User: The target is a bacterial DUF1844 domain-containing protein, with this sequence: MAEETPKQQAQATVYELILYAFNLLTGYAWQAMGYVVNPATGKTEVNLEEAKIAIDCADFLAGKLGDHVEPEVRKEVERVLRDLKLNYVSRSAEASKEA

The starting minibinder is: NNVRSLSFVGAQLYLAEVLQELARRFERGDDSEKVEELLEEFKELVQYLAEQAGPVYVLMFIKAAGKVFGLPEDLIEEFIERARRWIEEWERQQ

Computed backbone of the complex, before any changes:
């Protein structure tokens, strides 16, 4: 049982840190584009400037992953960025059409 | 505790906290009512995040968070397997 299995704890590489940060930044980007309620106000609040910053940073981080992550993870990272960029363009177009 | 009252980032951070607490309790053999409560919160967070961002997204988060916070590898794999089953269960009920 306690026969010295000292290597059971996972050792994070920079790629796990990048993935963790990527998840947080993309989560924030969705909130900043109005897809998730801001619990402090009880409202969806749009901040396209911050959404773009979060997307750009997440995109840069994703560019460092390469073959250091499983293909399934790489595909998911690409899907998330594609969805965020498309939603950003759509939201930007709506903001430009203000009545 | 209502998972849907958290911001998306707040839900991710809370999930990371729940995983850490479950790991601590599992390592000391805790099987109390509190562990059942934490497992239910884990399930709710997984299903909420999978609904919002997709199943692979939440599984990717669990693995990354588990490694970042130094959880035992066998527990990370168990958490991923549990999450996968709850996502499949939720998808069948749609």
């Amino acid at each position: 049982m306690a026969e010295e299995t000292p290597k059971q704890q996972a050792q994070a590489t920079v790629y796990e840190l990048i993935l963790y940060a990527f998840n947080l930044l993309t989560g924030y980007a969705w909130q900043a584009m109005g897809y998730v309620v801001n619990p402090a106000t009880g409202k969806t609040e749009v901040n396209l400037e911050e959404a773009k910053i979060a997307i750009d940073c997440a995109d840069f981080l994703a560019g460092k992953l390469g073959d250091h992550v499983e293909p399934e993870v790489r595909k998911e990272v690409e899907r998330v960025l594609r969805d965020l960029k498309l939603n950003y363009v759509s939201r930007s177009a709506e903001a430009s059409k203000e009545a | 505790n209502n998972v849907r009252s958290l911001s998306f980032v707040g839900a991710q951070l809370y999930l990371a906290e729940v995983l850490q607490e479950l790991a601590r309790r599992f390592e000391r053999g805790d099987d109390s009512e509190k562990v059942e409560e934490l497992l239910e919160e884990f399930k709710e967070l997984v299903q909420y995040l999978a609904e919002q961002a997709g199943p692979v997204y939440v599984l990717m988060f669990i693995k990354a968070a588990g490694k970042v916070f130094g959880l035992p590898e066998d527990l990370i794999e168990e958490f991923i397997e549990r999450a996968r089953r709850w996502i499949e269960e939720w998808e069948r009920q749609q």

Model: None of the binders discussed here has been made or tested, so every structure and every effect on binding is a prediction.

User: What happens if the binder's aspartate 74 goes to alanine?

Model: The mutant is predicted to bind about as well as the starting design, which remains the incumbent, the best so far. Asp74, in the binder's fourth helix, only grazes the target's Gln8, and alanine makes no lasting contact. The carboxylate appears to contribute little.

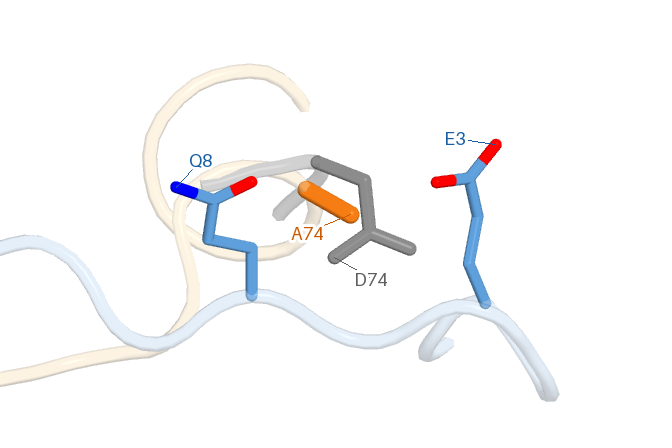
Aspartate 74 to alanine near the target's Glu3 and Gln8, with the old side chain gray, the new one orange and target residues blue. In every panel, a dashed line is a polar contact in that particular model; only those that persist from model to model count as bonds in the text.

User: What about phenylalanine 8 to leucine together with tyrosine 57 to asparagine?

Model: This pair is predicted to bind far worse. Tyr57, in the binder's third helix, packs against the target's Asn23, Trp30 and Val80 and hydrogen-bonds to Thr26 and the Asn23 backbone, while its own backbone bonds to Glu76. Asparagine bonds only to Glu76. In the first helix, Leu8 keeps the target's Gly27 but trades Trp30 for Val36, and the binder's Ala53 also loses Trp30. The tyrosine's lost contacts look costly, though this mutant cannot separate the swaps.

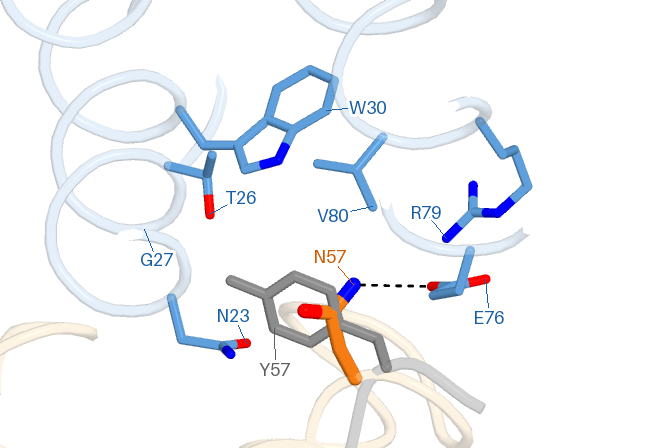
Tyrosine 57 to asparagine, with target residues including Asn23, Thr26, Trp30 and Glu76.

User: And phenylalanine 61 to threonine?

Model: Predicted binding is far worse, and no reliable bound arrangement emerges. Phe61, in the third helix, lies against the target's Tyr20 and Asn23. A small, polar threonine probably cannot cover the same surface, and its branching near the backbone is less suited to a helix.

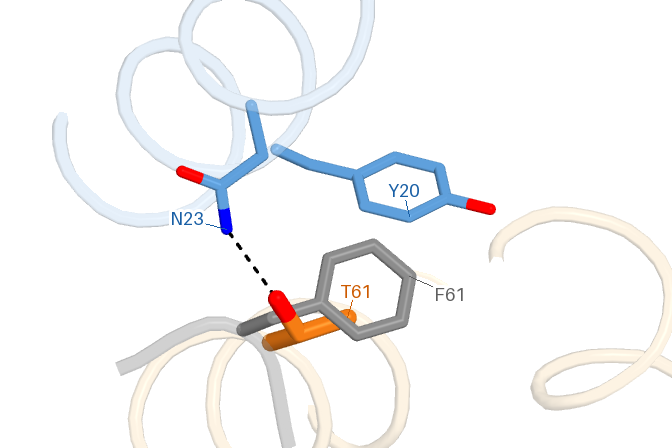
Phenylalanine 61 to threonine beside the target's Tyr20 and Asn23.

User: How does tyrosine 57 to aspartate fare?

Model: It is predicted to bind far worse, with the binder's placement left uncertain. Aspartate has no ring to lay against the target's Trp30 and Val80, and it would bring a negative charge near the target's Glu76. Either could contribute.

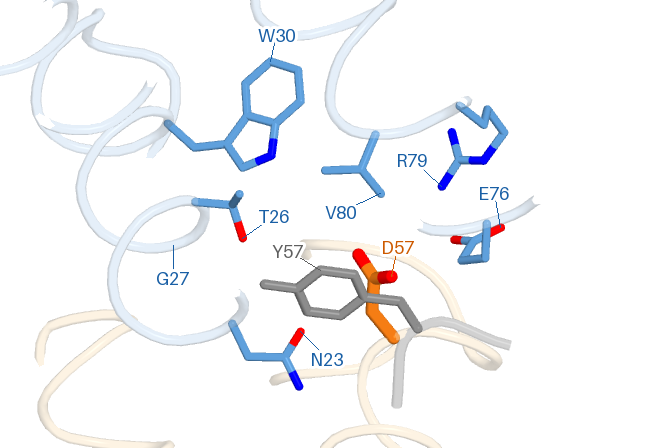
Tyrosine 57 to aspartate among target residues including Asn23, Trp30, Glu76 and Val80.

User: What does leucine 71 to lysine do?

Model: The mutant is predicted to bind worse. Leu71, in the loop after the third helix, shares a backbone-to-backbone hydrogen bond with the target's Ala10, whereas lysine has no persistent target contact. Lysine has the same backbone groups, so the effect may be indirect, perhaps through a charged side chain unsettling the loop.

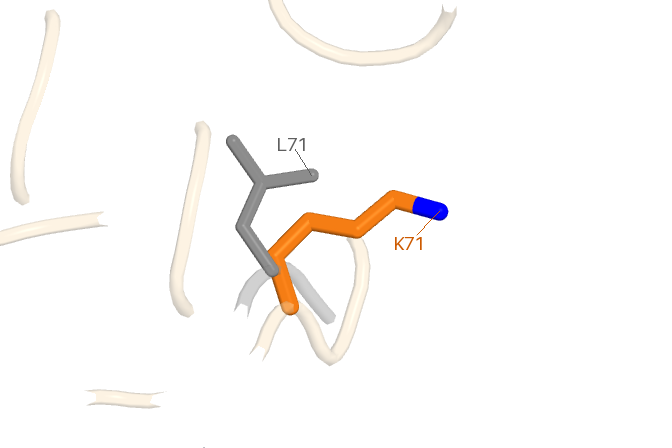
Leucine 71 to lysine, with no target residue near enough to be drawn.

User: Suppose phenylalanine 8 goes to tyrosine.

Model: That is predicted to bind worse. Phe8 rests on the target's Gly27 and Trp30, but tyrosine keeps only Gly27. The binder's Ala53 and Tyr57 lose Trp30 too, although Tyr57 gains a backbone hydrogen bond to the target's Asn23. The added hydroxyl may make the side chain too long or polar for this spot.

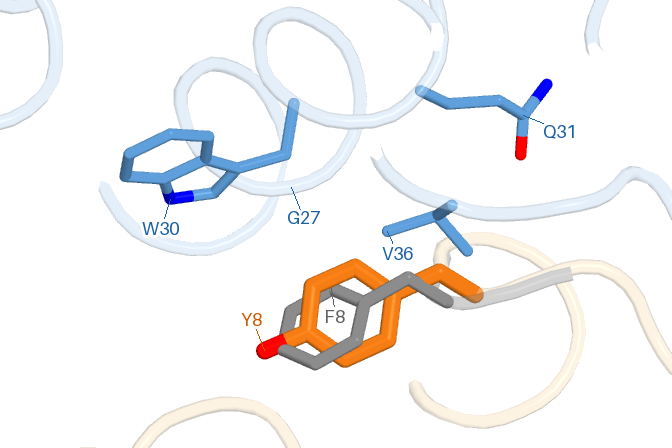
Phenylalanine 8 to tyrosine near the target's Gly27, Trp30, Gln31 and Val36.

User: What about tyrosine 57 to threonine?

Model: Binding is predicted to be far worse. Threonine hydrogen-bonds to the target's Glu76 but gives up the contacts with Asn23, Thr26, Trp30 and Val80. A hydroxyl alone is apparently insufficient without the ring that carries it outward and supplies packing.

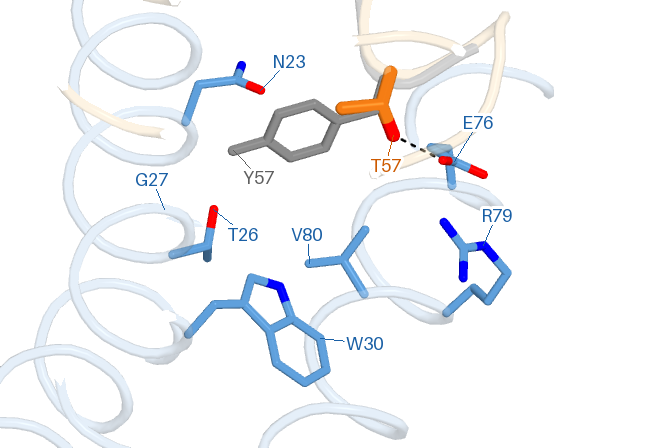
Tyrosine 57 to threonine, with target residues including Asn23, Thr26, Glu76 and Val80.

User: How about serine 7 to tryptophan plus methionine 60 to glutamine?

Model: Together they are predicted to bind far worse. Ser7, in the loop before the first helix, hardly reaches the target, while tryptophan spreads over its Gln31, Val37, Asn38, Pro39 and Glu45, adding hydrogen bonds. However, Met60 in the third helix nestles among the target's Phe22, Val73, Glu76 and Val77, whereas glutamine merely brushes Leu19, Asn23 and Val73. The binder's Ala53 and Tyr57 also lose Trp30. A polar amide plausibly suits methionine's largely oily site poorly, but neither swap is isolated.

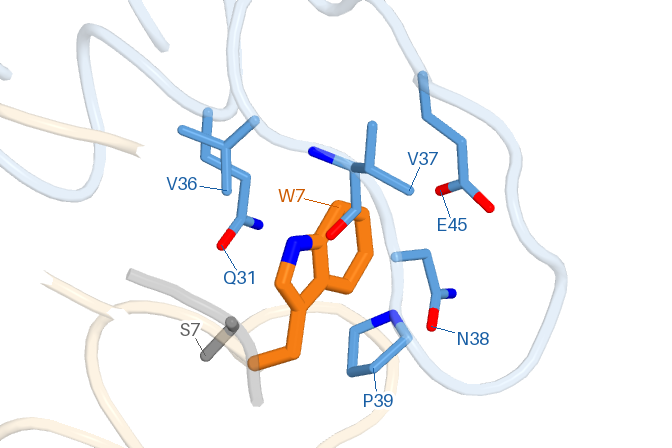
Serine 7 to tryptophan beside target residues including Gln31, Val37, Pro39 and Glu45.

User: And valine 68 to proline?

Model: The mutant is predicted to bind far worse and has no dependable docking position. Val68 contacts the target's Glu16, Leu17 and Tyr20 from late in the third helix. Proline lacks the backbone hydrogen that helical bonding needs, so it may distort this stretch.

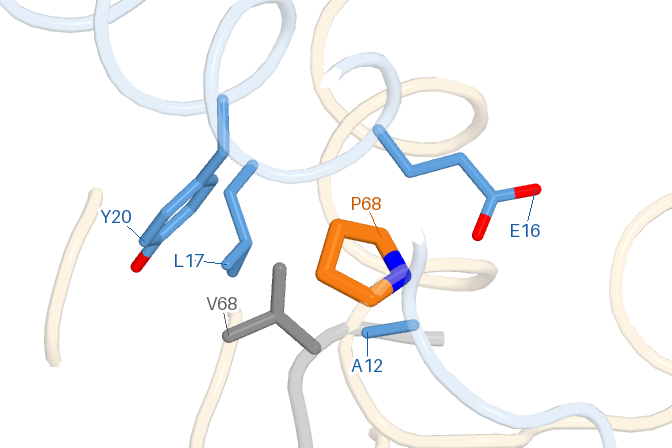
Valine 68 to proline near the target's Ala12, Glu16, Leu17 and Tyr20.

User: What if leucine 13 to phenylalanine accompanies phenylalanine 61 to threonine?

Model: The combination is predicted to bind far worse, without a convincing complex. Leu13, in the first helix, ordinarily touches the target's Leu24. Threonine at 61 is already similarly damaging alone, so all this shows about Phe13 is that it offers no rescue.

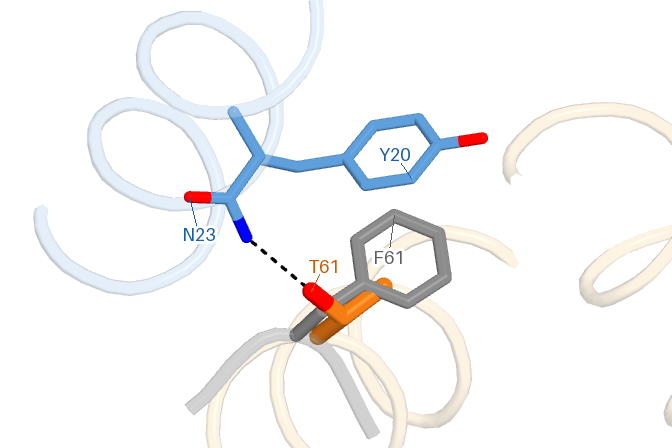
Phenylalanine 61 to threonine, one swap of the pair, by the target's Tyr20 and Asn23.

User: What comes of alanine 53 to arginine with tyrosine 57 to asparagine?

Model: The prediction is far worse binding. Ala53, in the second helix, packs against the target's Trp30 and bonds through its backbone to Arg79; arginine retains only the packing. Asn57 hydrogen-bonds to the target's Asn23 and drops the tyrosine's other contacts. That fits the earlier losses at 57, leaving arginine's share unclear.

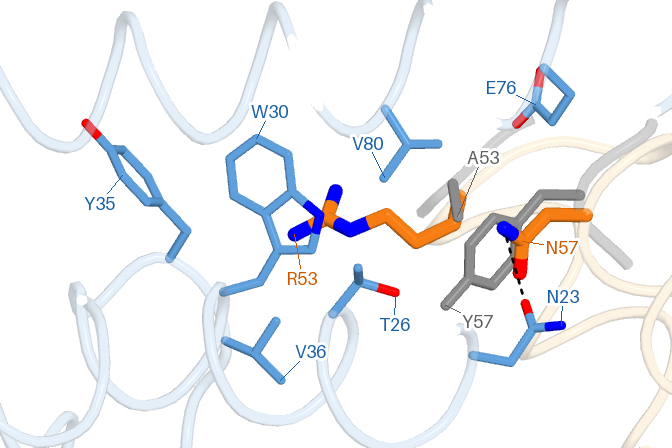
Tyrosine 57 to asparagine and alanine 53 to arginine, with target residues including Asn23, Trp30 and Glu76.

User: How about serine 7 to aspartate plus leucine 71 to valine?

Model: This mutant is predicted to bind better and becomes the incumbent, carrying both swaps forward. Where serine only skimmed the target's Gln31, Val36 and Pro39, Asp7 packs against Gln31 and hydrogen-bonds to it; a carboxylate is a good partner for a glutamine amide. The binder's Lys67 gains a salt bridge to the target's Glu16, while Tyr57 loses Trp30. Val71 gives up the backbone bond to the target's Ala10, so that bond seems dispensable here. Neither swap can take the credit alone.

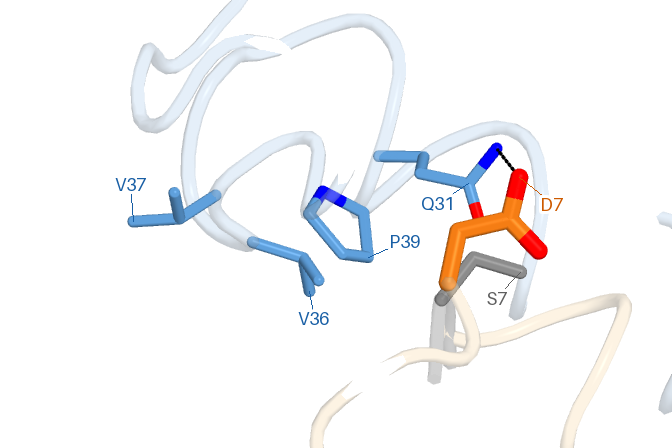
Serine 7 to aspartate near the target's Gln31, Val36, Val37 and Pro39.

User: What about leucine 6 to phenylalanine with phenylalanine 61 to tyrosine?

Model: Predicted binding is essentially level with the incumbent, so neither swap is kept. Loop position 6 goes from grazing the target's Pro39 to grazing Val36, Val37 and Pro39. Tyr61 preserves the packing against the target's Tyr20 and Asn23, suggesting that a six-membered aromatic ring serves there with or without a hydroxyl.

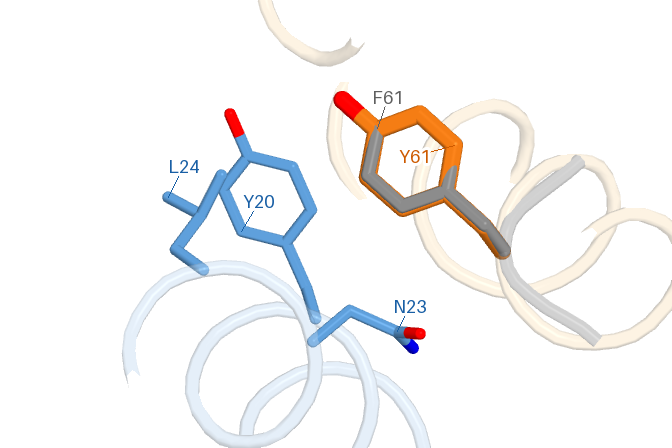
Phenylalanine 61 to tyrosine beside the target's Tyr20, Asn23 and Leu24.

User: And valine 56 to glycine with tyrosine 57 to threonine?

Model: They are predicted to bind far worse. Val56, in the third helix, leans on the target's Glu72 and Glu76, but glycine scarcely meets Glu76 and may loosen the helix. Thr57 again bonds only to Glu76. The binder's Ala53 loses its bond to Arg79, and the Lys67 salt bridge disappears. Threonine alone was very costly earlier, so glycine's part is uncertain.

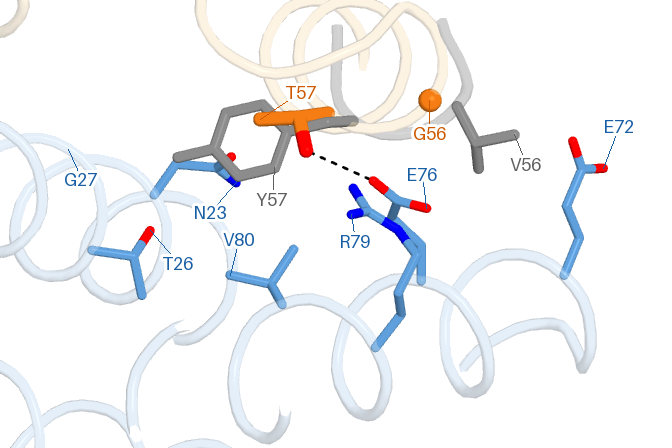
Tyrosine 57 to threonine and valine 56 to glycine, with target residues including Asn23, Glu72 and Glu76.

User: What happens with tyrosine 57 to arginine and phenylalanine 61 to glutamine?

Model: The mutant is predicted to bind far worse, and its position on the target is unresolved. Both swaps remove rings that pack around the target's Asn23. Flexible, polar chains probably replace those flat surfaces poorly, though their separate costs are unknown.

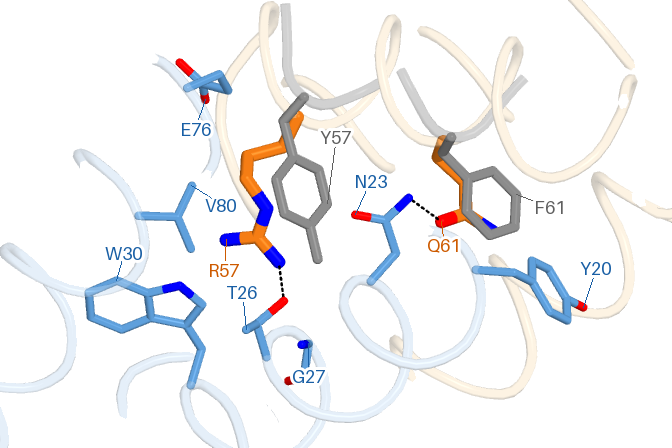
Tyrosine 57 to arginine and phenylalanine 61 to glutamine, with target residues including Tyr20, Asn23 and Glu76.

User: How does phenylalanine 8 to valine with valine 56 to histidine do?

Model: Far worse binding is predicted. In the incumbent, Phe8 touches the target's Gly27 and Val36 and bonds through its backbone to Gln31; valine keeps the packing but not the bond. His56 holds the target's Glu76 and loses Glu72. Meanwhile the binder's Gln12 and Tyr57 gain hydrogen bonds to the target's Asn23, and Gln12 packs against it. These modest changes do not readily explain so large a drop, and either swap could be responsible.

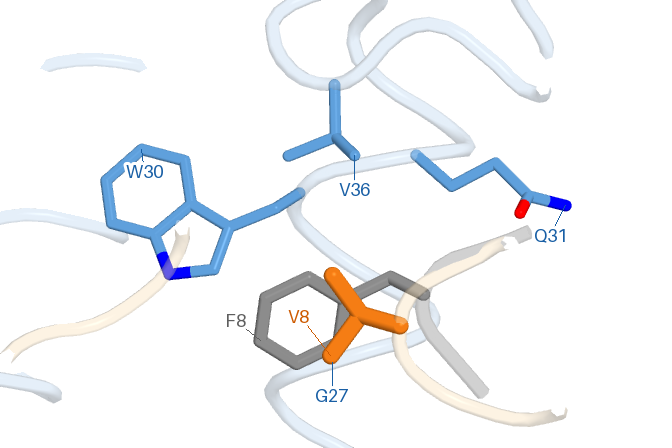
Phenylalanine 8 to valine near the target's Gly27, Trp30, Gln31 and Val36.

User: What about alanine 64 to glutamine?

Model: It is predicted to bind far worse, with no trustworthy fit to the target. Ala64, in the third helix, sits against the target's Leu19 and Tyr20. A methyl group in contact implies a close approach, which probably leaves no room for glutamine's longer, polar chain.

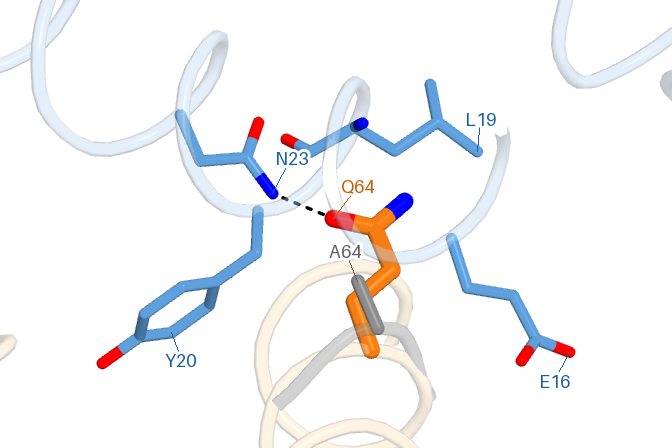
Alanine 64 to glutamine beside the target's Glu16, Leu19, Tyr20 and Asn23.

User: And phenylalanine 8 to leucine by itself?

Model: The mutant is predicted to bind better and takes over as the incumbent. Leu8 keeps the target's Gly27 and the backbone bond to Gln31, and packs against Trp30 instead of Val36. The binder's Gln12 and Tyr57 gain contacts with the target's Asn23, while the Lys67 salt bridge goes. Those Asn23 gains also appeared in the Val8 mutant, so leucine's nonpolar fit against Trp30 is the likelier explanation. This also points to Asn57 as the main trouble in the earlier pair containing Leu8.

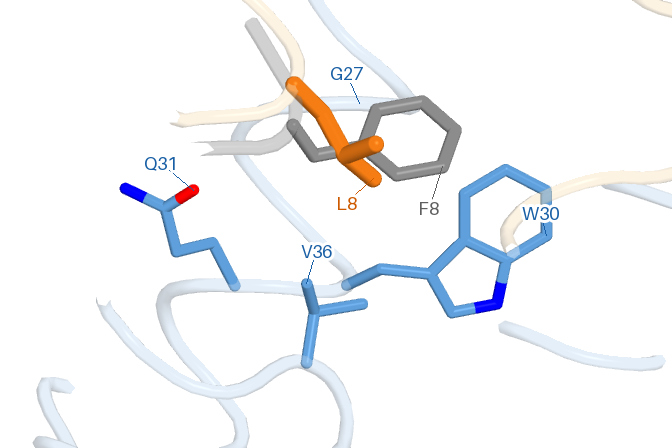
Phenylalanine 8 to leucine among the target's Gly27, Trp30, Gln31 and Val36.

User: What about tyrosine 57 to phenylalanine with phenylalanine 61 to histidine?

Model: This pair is predicted to bind far worse, yielding no credible complex. Phenylalanine lacks the hydroxyl available for Tyr57's bonds to the target's Thr26 and the backbone of Asn23 and Gly27. Histidine offers the target's Tyr20 a smaller, more polar ring. Keeping both positions aromatic seems insufficient, but either swap may be at fault.

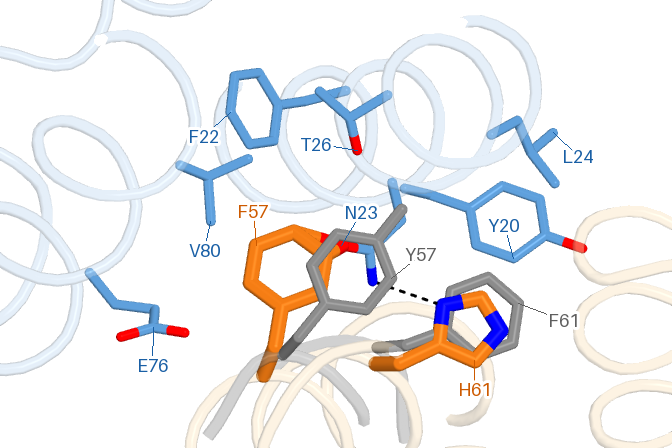
Tyrosine 57 to phenylalanine and phenylalanine 61 to histidine, with target residues including Tyr20, Asn23 and Thr26.

User: Which design is best overall?

Model: It is the incumbent carrying serine 7 to aspartate, phenylalanine 8 to leucine and leucine 71 to valine. It is predicted to bind far better than the start, with a confidently modelled interface.

Its sequence is: NNVRSLDLVGAQLYLAEVLQELARRFERGDDSEKVEELLEEFKELVQYLAEQAGPVYVLMFIKAAGKVFGVPEDLIEEFIERARRWIEEWERQQ

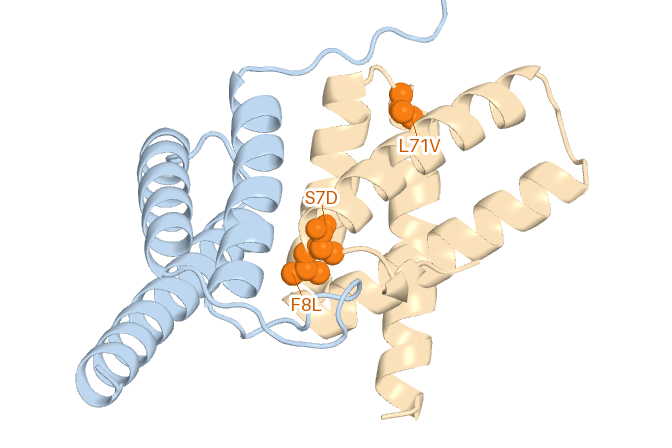
The whole final complex, with the target pale blue, the binder pale orange and side chains that differ from the start as orange spheres.

User: What does this target want from a binder?

Model: The predictions favor an interface carried by the binder's third helix. Position 57 calls for tyrosine, combining packing against the target's Asn23, Trp30 and Val80 with hydrogen bonds around Asn23 and Thr26. Position 61 suits phenylalanine, or apparently tyrosine, against the target's Tyr20. Small Ala64 and nonpolar Val68 pack near that same ring. Met60 and Val56 also look worth keeping, although they were changed only in pairs.

Around the first helix, the predictions favor leucine at 8, against the target's Gly27 and Trp30, and aspartate at 7, facing Gln31, with the caveat that Asp7 appears only alongside Val71. Peripheral positions 6 and 74 seem to matter little.

They disfavor short polar side chains at 57 and 61, glutamine at 64, proline at 68, tyrosine at 8 and lysine at 71. In these models, extra contacts at the edge do not make up for lost packing at the center.